# Antibody variants against a Varibaculum peptidase

The binder covers a mostly helical surface of a Varibaculum peptidase, along with neighbouring loops and the C-terminal end of the sequence shown, which may be one domain of the protein. Small aliphatic and aromatic side chains lie here among several glutamates and arginines.

Target: MIPAWKTRRENFDQLVVDLATQAARKHEVVNRIEFGVEDIPPSDPADWESPHAVLGRLFPADKSGKLATRIVVYRLPIQWRCRSAEEIAQAVKAVLAEHLSTEIGCLPEEVFPGYF

Starting antibody Fv: VH: QVQLVQSGAEVKKPGASVKVSCKASGYTFTNYNIHWVRQAPGQGLEWMGYIYPKHGATKYAQNFQDRVTMTRDTSISTAYMELSRLRSDDTAVYYCARSRVDTGFGSALDYWGQGTTVTVSS VL: DIVMSQSPSSLSASVGDRVTITCKSSQSIPNEFLQALRLAWYQQKPGKSPKLLIYWADIRASGVPDRFSGSGSGTDFTLTISSLQPEDFATYYCQQGFYVYTFGQGTKLEIK

A model of the two together, with the target as the first chain:
């Protein structure tokens, strides 16, 4: 028998899935985007980002189309900076809105209701 | 090296329009928002809006909503701001500036153009 | 719109002084972490474009000297210059970028 409760990691992963699914219902292009959750950002961040300021990253599809566009959300930087499950949910929503808006071609607030 | 180079100074009469250009270089133009910020003589900074050049989506400050149009030409990495129905209190330096959106969460204006002086006088 | 109120509006200080400028937003958003992520500080010298100093409330932009630091959360933010230099004569602006962008009214810093 599996307990009815979930771990903090499982809750975080489910949050990302739920938000990605919500965006995909409104924006067809989202169905071609892969979503990932990693615990920490890569050790070699982009040259314009502070290491502890990396909450997510977009990896463009390659020119051949063999690798889909990926959006990765970094769990520990978000959880470490947030004080509640509500703040975590708002932070994940904001990270996804910022990255998805670039692929959809809209404003971040058009990706999710109550994006702020 | 990132640069935002703006068009030259303009002198206009009340009721006219002005269109200021902002040419970007040294980065991938379509990965950053371009904001427009103005500064009246002796005054502070006033945000006017931004455009996302990849798809042309815009957000305008409410007090400019009915008079401002922001556009871009991605083939020459240039953003434009047009302000119509000019008044004397539109006399200001108009700046373009960019913000990061492609690798993370960003709202800061990390690079600014040199500014374009627009003078509105009768 | 969120109003950003800076304090003081002007000040004079000597080289080597520690200077603190405050910025207060008129309202908080539900997530203090997200509000801090959109808080920035700019320096503007006469006749020049603004220059980014601090983003995410407390992260120095590239090339900004260590004497500049930011702090704060919620509605209250500070910019600190730990040892004032002659080149720090300027006007300083805070800016929030949540929903719409708004600037504080500015703080003019004069060096004695």
């Amino acid at each position: 028998m599996i307990p009815a409760w979930k771990t903090r990691r499982e809750n975080f992963d489910q949050l990302v899935v739920d938000l990605a699914t919500q965006a995909a219902r409104k924006h067809e292009v989202v169905n071609r985007i892969e979503f990932g959750v990693e615990d920490i950002p890569p050790s070699d961040p982009a040259d314009w980002e502070s290491p502890h300021a990396v909450l997510g990253r977009l990896f463009p599809a390659d020119k051949s189309g063999k690798l889909a566009t990926r959006i990765v959300v970094y769990r520990l930087p978000i959880q470490w900076r947030c004080r509640s499950a509500e703040e975590i949910a708002q932070a994940v929503k904001a990270v996804l809105a910022e990255h998805l808006s670039t692929e959809i071609g809209c404003l971040p607030e058009e990706v999710f209701p109550g994006y702020f | 090296q990132v640069q935002l180079v703006q068009s030259g100074a303009e002198v206009k009469k009340p009721g006219a329009s002005v269109k200021v250009s902002c040419k970007a270089s040294g980065y991938t133009f379509t990965n950053y928002n371009i904001h427009w910020v103005r500064q009246a003589p002796g005054q502070g900074l006033e945000w006017m809006g931004y455009i996302y050049p990849k798809h042309g989506a815009t957000k305008y400050a409410q007090n400019f909503q009915d008079r401002v149009t922001m556009t871009r030409d991605t083939s020459i990495s240039t953003a434009y701001m047009e302000l119509s129905r000019l008044r004397s209190d539109d006399t200001a330096v108009y700046y373009c500036a960019r913000s990061r959106v492609d690798t993370g969460f960003g709202s800061a204006l990390d690079y600014w153009g040199q500014g374009t002086t627009v003078t509105v006088s009768s | 719109d969120i109003v950003m109120s800076q304090s003081p509006s002007s000040l004079s200080a000597s080289v080597g002084d520690r200077v603190t400028i405050t910025c207060k937003s008129s309202q908080s958003i539900p997530n203090e972490f997200l509000q801090a992520l959109r808080l920035a500080w700019y320096q503007q010298k006469p006749g020049k474009s603004p220059k980014l100093l601090i983003y995410w409330a407390d992260i120095r932009a590239s090339g900004v000297p260590d004497r500049f630091s930011g702090s704060g959360s919620g509605t209250d933010f500070t910019l600190t210059i730990s040892s004032l230099q002659p080149e720090d004569f300027a006007t300083y602006y805070c800016q929030q970028g949540f929903y719409v962008y708004t600037f504080g009214q500015g703080t003019k810093l004069e060096i004695k």

HC and LC mark the binder's heavy and light chains, and residues without a chain label belong to the target. Numbering is sequential along each chain. Every structure and binding effect described here is computed, not measured.

## 1. LC N31R

In CDR-L1, LC N31R is predicted to be harmful, so the starting design remains the parent. The mutation replaces a small amide with a long, positive side chain. Neither version can be placed reliably on the target, so contacts offer no explanation.

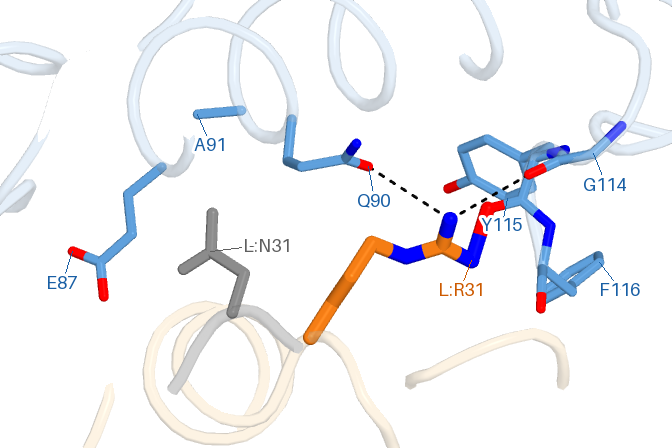
LC N31R, with the old side chain gray, the new one orange, and target residues including Glu87, Gln90 and Phe116 blue. The close-ups each come from a single predicted structure, whose polar contacts are dashed; the discussion ignores those that don't recur across predictions.

## 2. HC N33Y and HC F105L

With HC N33Y in CDR-H1 and HC F105L in CDR-H3, the modelled interface improves greatly. Where the parent has no dependable pose, HC Tyr33 now hydrogen-bonds to Glu98 and HC Leu105 rests against Ala94. Tyrosine's reach and leucine's smaller bulk may both suit this helix, though their effects are not separated here. Both mutations are carried forward.

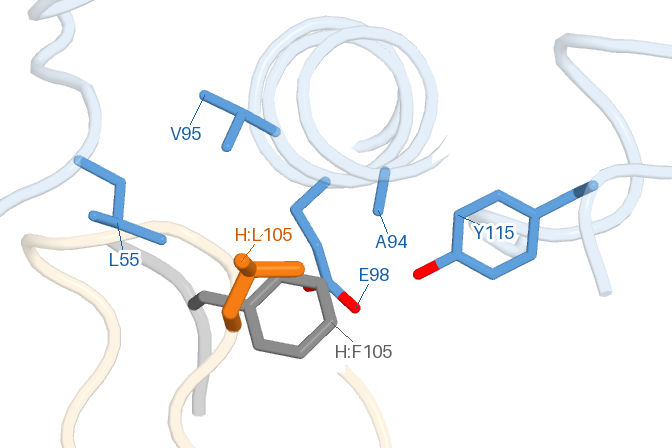
HC F105L with target Leu55, Ala94, Val95, Glu98 and Tyr115.

## 3. HC Y52W and LC Y99N

The variant pairing HC Y52W in CDR-H2 with LC Y99N in CDR-L3 is expected to be a weaker binder and is dropped. HC Trp52 extends the original Thr102 contact to Ser101 and Cys106. However, LC Asn99 only grazes Phe116, whereas tyrosine lies against both Glu109 and Phe116. HC Tyr33 also loses its hydrogen bond. Either mutation could be responsible.

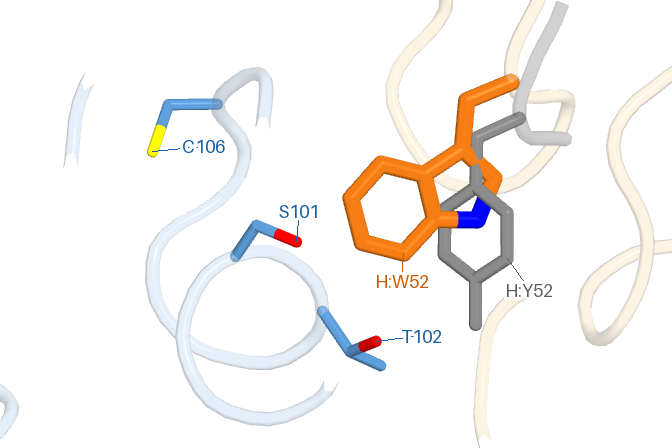
HC Y52W with target Ser101, Thr102 and Cys106.

## 4. HC R100K and HC D110N

Together, the CDR-H3 mutations HC R100K and HC D110N are predicted to be harmless, but bring no gain, and the parent stays. HC Lys100 keeps arginine's contact with Trp48 while giving up the Asp47 salt bridge and the Glu49 contact. The HC Tyr33 hydrogen bond also disappears. HC Asn110 newly meets Trp48, perhaps offsetting these losses.

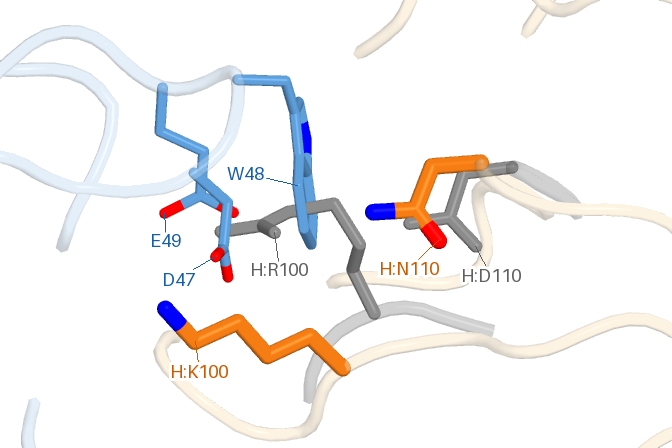
HC R100K and HC D110N with target Asp47, Trp48 and Glu49.

## 5. LC F33I and LC R38N

Combining LC F33I and LC R38N in CDR-L1 improves the modelled interface, and both join the parent. LC Phe33 contacts Leu55, Arg81, Cys82 and Ala91, while the smaller isoleucine sits against Arg81 and Glu87. LC Asn38 gives up arginine's hydrogen bond to Tyr115 and finds no lasting partner. The contacts do not readily explain the gain, although a less bulky loop may seat more easily.

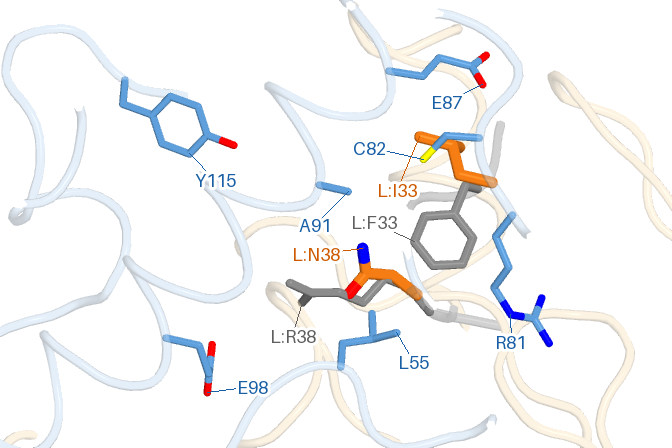
LC F33I and LC R38N with target residues including Arg81, Glu87 and Tyr115.

## 6. LC D58T

The CDR-L2 mutation LC D58T is predicted to be harmful and is not kept. LC Asp58 forms a salt bridge with Arg81, which neutral threonine cannot replace. LC Tyr55 also leaves Ala53. HC Tyr32 gains packing against Trp48 and a hydrogen bond to its backbone, but these apparently do not make up for the charge pair.

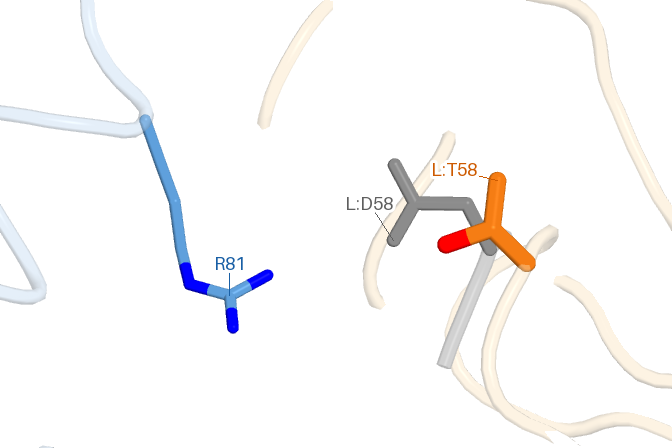
LC D58T with target Arg81.

## 7. LC I33V

LC I33V leaves the modelled interface about as good as before, so the parent keeps isoleucine. Valine retains the Glu87 contact and trades Arg81 for Cys82. Elsewhere, HC Tyr33 stops packing against Glu98, and HC His55 loses its hydrogen bond to the Ser101 backbone. Either branched aliphatic side chain seems to suit this CDR-L1 position.

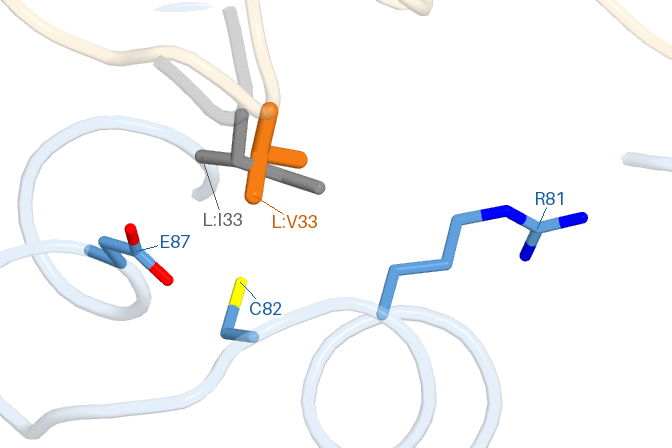
LC I33V with target Arg81, Cys82 and Glu87.

## 8. HC D110L

With HC D110L, the variant is expected to be a much weaker binder and is set aside. HC Asp110 has no persistent target contact, yet leucine here leaves the complex without a reliable pose. A polar residue at the base of CDR-H3 may support the loop's shape, which would fit the tolerance of asparagine in variant 4.

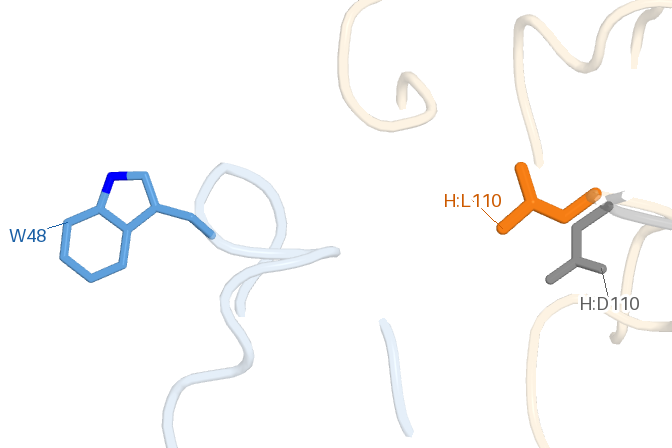
HC D110L with target Trp48.

## 9. HC D102P and HC D110G

When HC D102P and HC D110G enter CDR-H3, the modelled interface deteriorates sharply, and neither is kept. HC Asp102 brushes Ala53, Val54, Gly56 and His99, while proline only skims Trp48. HC position 110 still has no steady partner. HC Tyr33 loses its hold on Glu98, and HC His55 its bond to Ser101. Rigid proline, flexible glycine or both may reshape the loop and displace its neighbours.

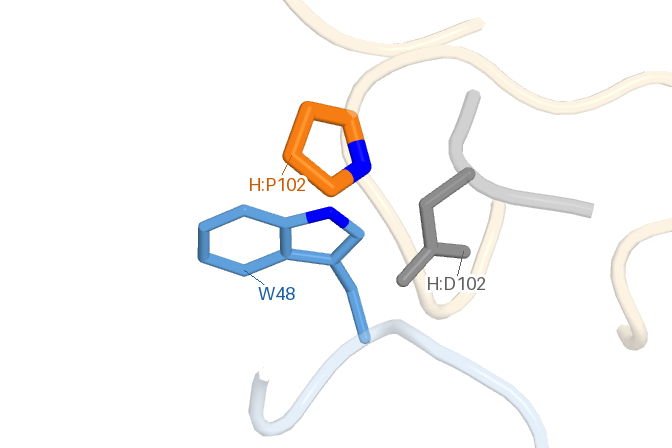
HC D102P with target Trp48, the old binder laid onto the new pose.

## 10. HC K59R and HC R100N

HC K59R in CDR-H2 and HC R100N in CDR-H3 are jointly predicted to be harmful, leaving the parent unchanged. HC Arg59 preserves the Glu109 salt bridge but not lysine's packing against Leu107, which HC Tyr50 also loses. HC Asn100 escapes a nearby like charge, Arg57, but forfeits a salt bridge to Glu49 and scarcely reaches Trp48. The HC His55 bond to Ser101 goes too, so the cost may be shared.

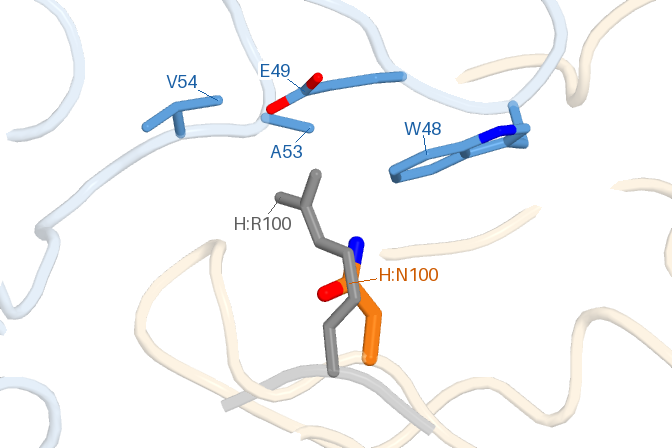
HC R100N with target Trp48, Glu49, Ala53 and Val54.

## 11. HC V101Y

HC V101Y in CDR-H3 is expected to give a far weaker binder, so valine stays. Both side chains lie against Glu98, His99 and Thr102, but with tyrosine the binder's backbone no longer hydrogen-bonds to His99. The large ring may keep the loop from settling close to the helix.

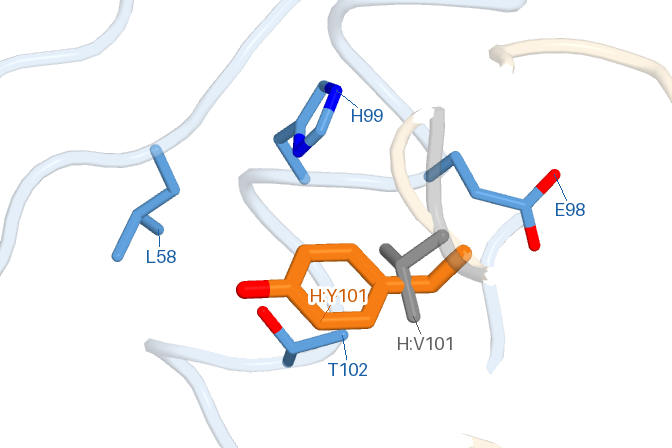
HC V101Y with target Leu58, Glu98, His99 and Thr102.

## 12. HC V101L and LC Y99V

Under HC V101L and LC Y99V, the modelled interface deteriorates severely, and the pair is discarded. In the parent, HC Val101 meets the helix around His99, and LC Tyr99 meets Glu109 and Phe116. The variant has no trustworthy pose. Leucine may crowd the first site or valine may underfill the second, but neither is tested alone.

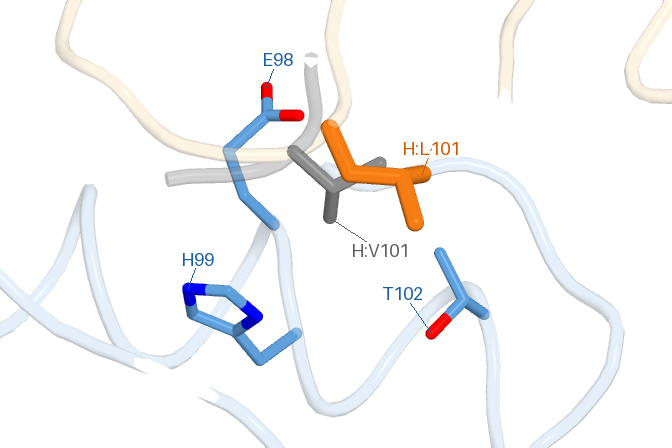
HC V101L with target Glu98, His99 and Thr102.

## 13. HC Y111Q

At the end of CDR-H3, HC Y111Q is predicted to be very harmful and is not adopted. Tyrosine touches Trp48 only lightly, and glutamine makes no stable contact. The HC Gly104 backbone gains a hydrogen bond to His99, while LC Ile33 leaves Glu87. These small shifts hardly explain so large an effect, suggesting that the ring supports the antibody's own structure.

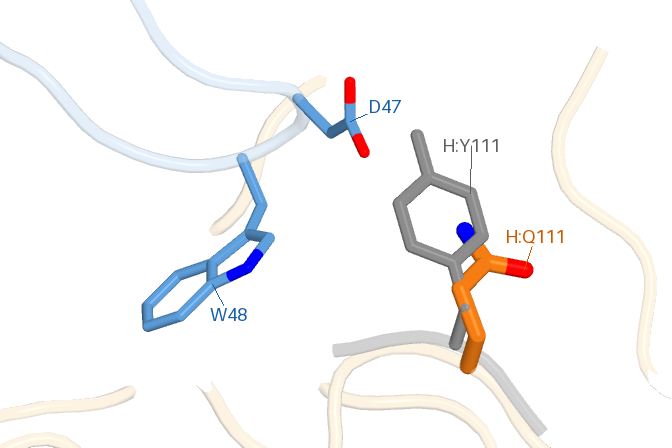
HC Y111Q with target Asp47 and Trp48.

## 14. LC Y99L

The LC Y99L variant is expected to be a stronger binder and becomes the parent. Leucine in CDR-L3 contacts Glu109 and Phe116 just as tyrosine does, so no new partner accounts for the gain. It may fit the Phe116 ring better while keeping a nonpolar reach that asparagine and valine lack, although those were tried only alongside other mutations.

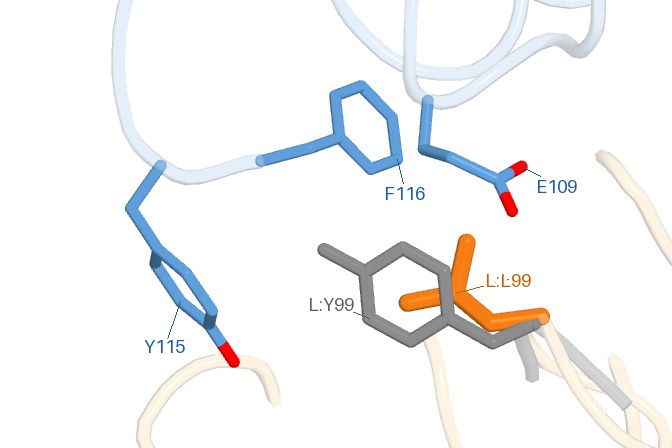
LC Y99L with target Glu109, Tyr115 and Phe116.

## 15. HC Y33N

HC Y33N restores the starting CDR-H1 residue, and the modelled interface deteriorates greatly. In this parent, HC Tyr33 makes only glancing contact with Glu98, Ser101 and Pro108, yet with asparagine the pose becomes uncertain even though HC Leu105 remains. Tyrosine therefore matters in its own right, perhaps by filling space or bracing nearby loops, and it is retained.

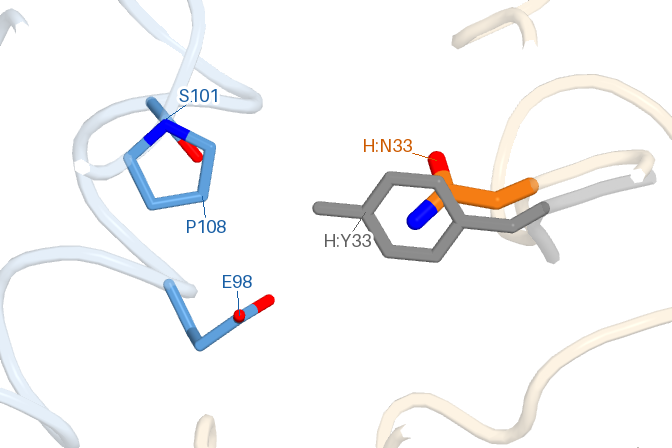
HC Y33N with target Glu98, Ser101 and Pro108.

## 16. HC R100F and HC T103L

The CDR-H3 pair HC R100F and HC T103L is predicted to be strongly harmful, and the parent stands. HC Phe100 lies against Glu49 and Ser50 instead of arginine's partner, Trp48. HC Leu103 grazes Leu55 and His99, where threonine grazes Leu55 and Val95. Removing a positive charge beside an acidic loop is a plausible cause, though the leucine may contribute.

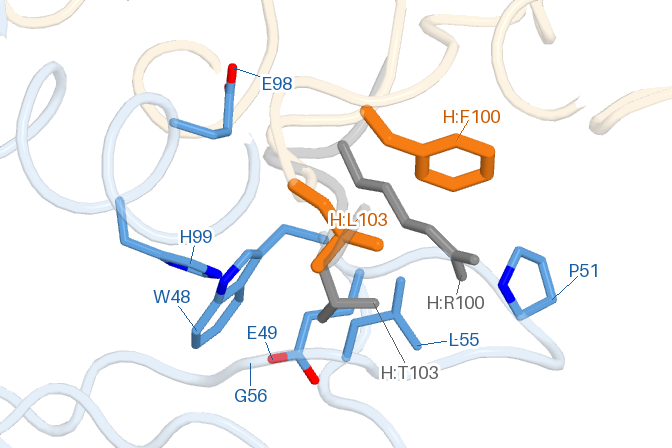
HC R100F and HC T103L with target residues including Trp48, Glu49, Leu55 and His99.

## The resulting design and what the target favors

Variant 14 is the best overall. It carries HC N33Y, HC F105L, LC F33I, LC R38N and LC Y99L, and is expected to be a much stronger binder than the start, with moderate confidence in its modelled interface.

Final design: VH: QVQLVQSGAEVKKPGASVKVSCKASGYTFTNYYIHWVRQAPGQGLEWMGYIYPKHGATKYAQNFQDRVTMTRDTSISTAYMELSRLRSDDTAVYYCARSRVDTGLGSALDYWGQGTTVTVSS VL: DIVMSQSPSSLSASVGDRVTITCKSSQSIPNEILQALNLAWYQQKPGKSPKLLIYWADIRASGVPDRFSGSGSGTDFTLTISSLQPEDFATYYCQQGFLVYTFGQGTKLEIK

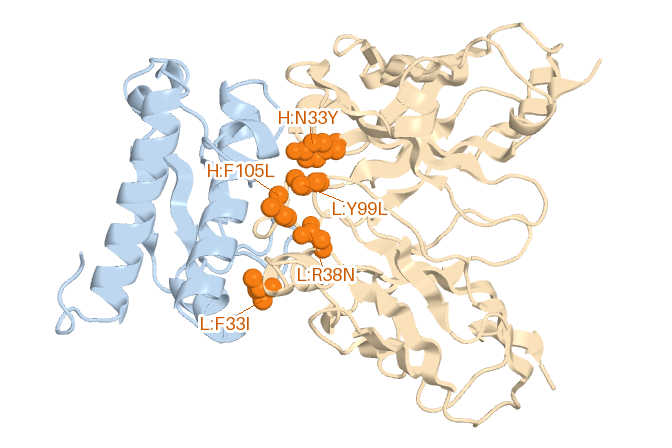
The whole final complex, with the target pale blue, the binder pale orange and side chains that differ from the start as orange spheres.

The predictions favor moderately sized aliphatic side chains at several packing sites: valine at HC 101 against Glu98, His99 and Thr102, leucines at HC 105 and LC 99 against Phe116, and isoleucine or valine at LC 33 near Glu87. Aromatic residues add further packing, with HC Tyr32 on Trp48, HC Tyr50 on Leu107, HC Tyr52 on Thr102, and LC Trp56 on Ala53, Leu55 and Arg81.

Complementary charges accompany this packing. LC Asp58 with Arg81 is the best-supported pair, and the model also joins LC Glu32 to Arg83, HC Lys54 to Glu103 and HC Lys59 to Glu109. Arginine or lysine appears preferable at HC 100, on evidence from double mutations only.

The predictions also favor keeping HC Tyr33, HC Tyr111 and aspartate or asparagine at HC 110, despite their sparse target contacts. They argue against extra bulk at HC 101, removing the charge at LC 58, and introducing proline at HC 102 together with glycine at HC 110.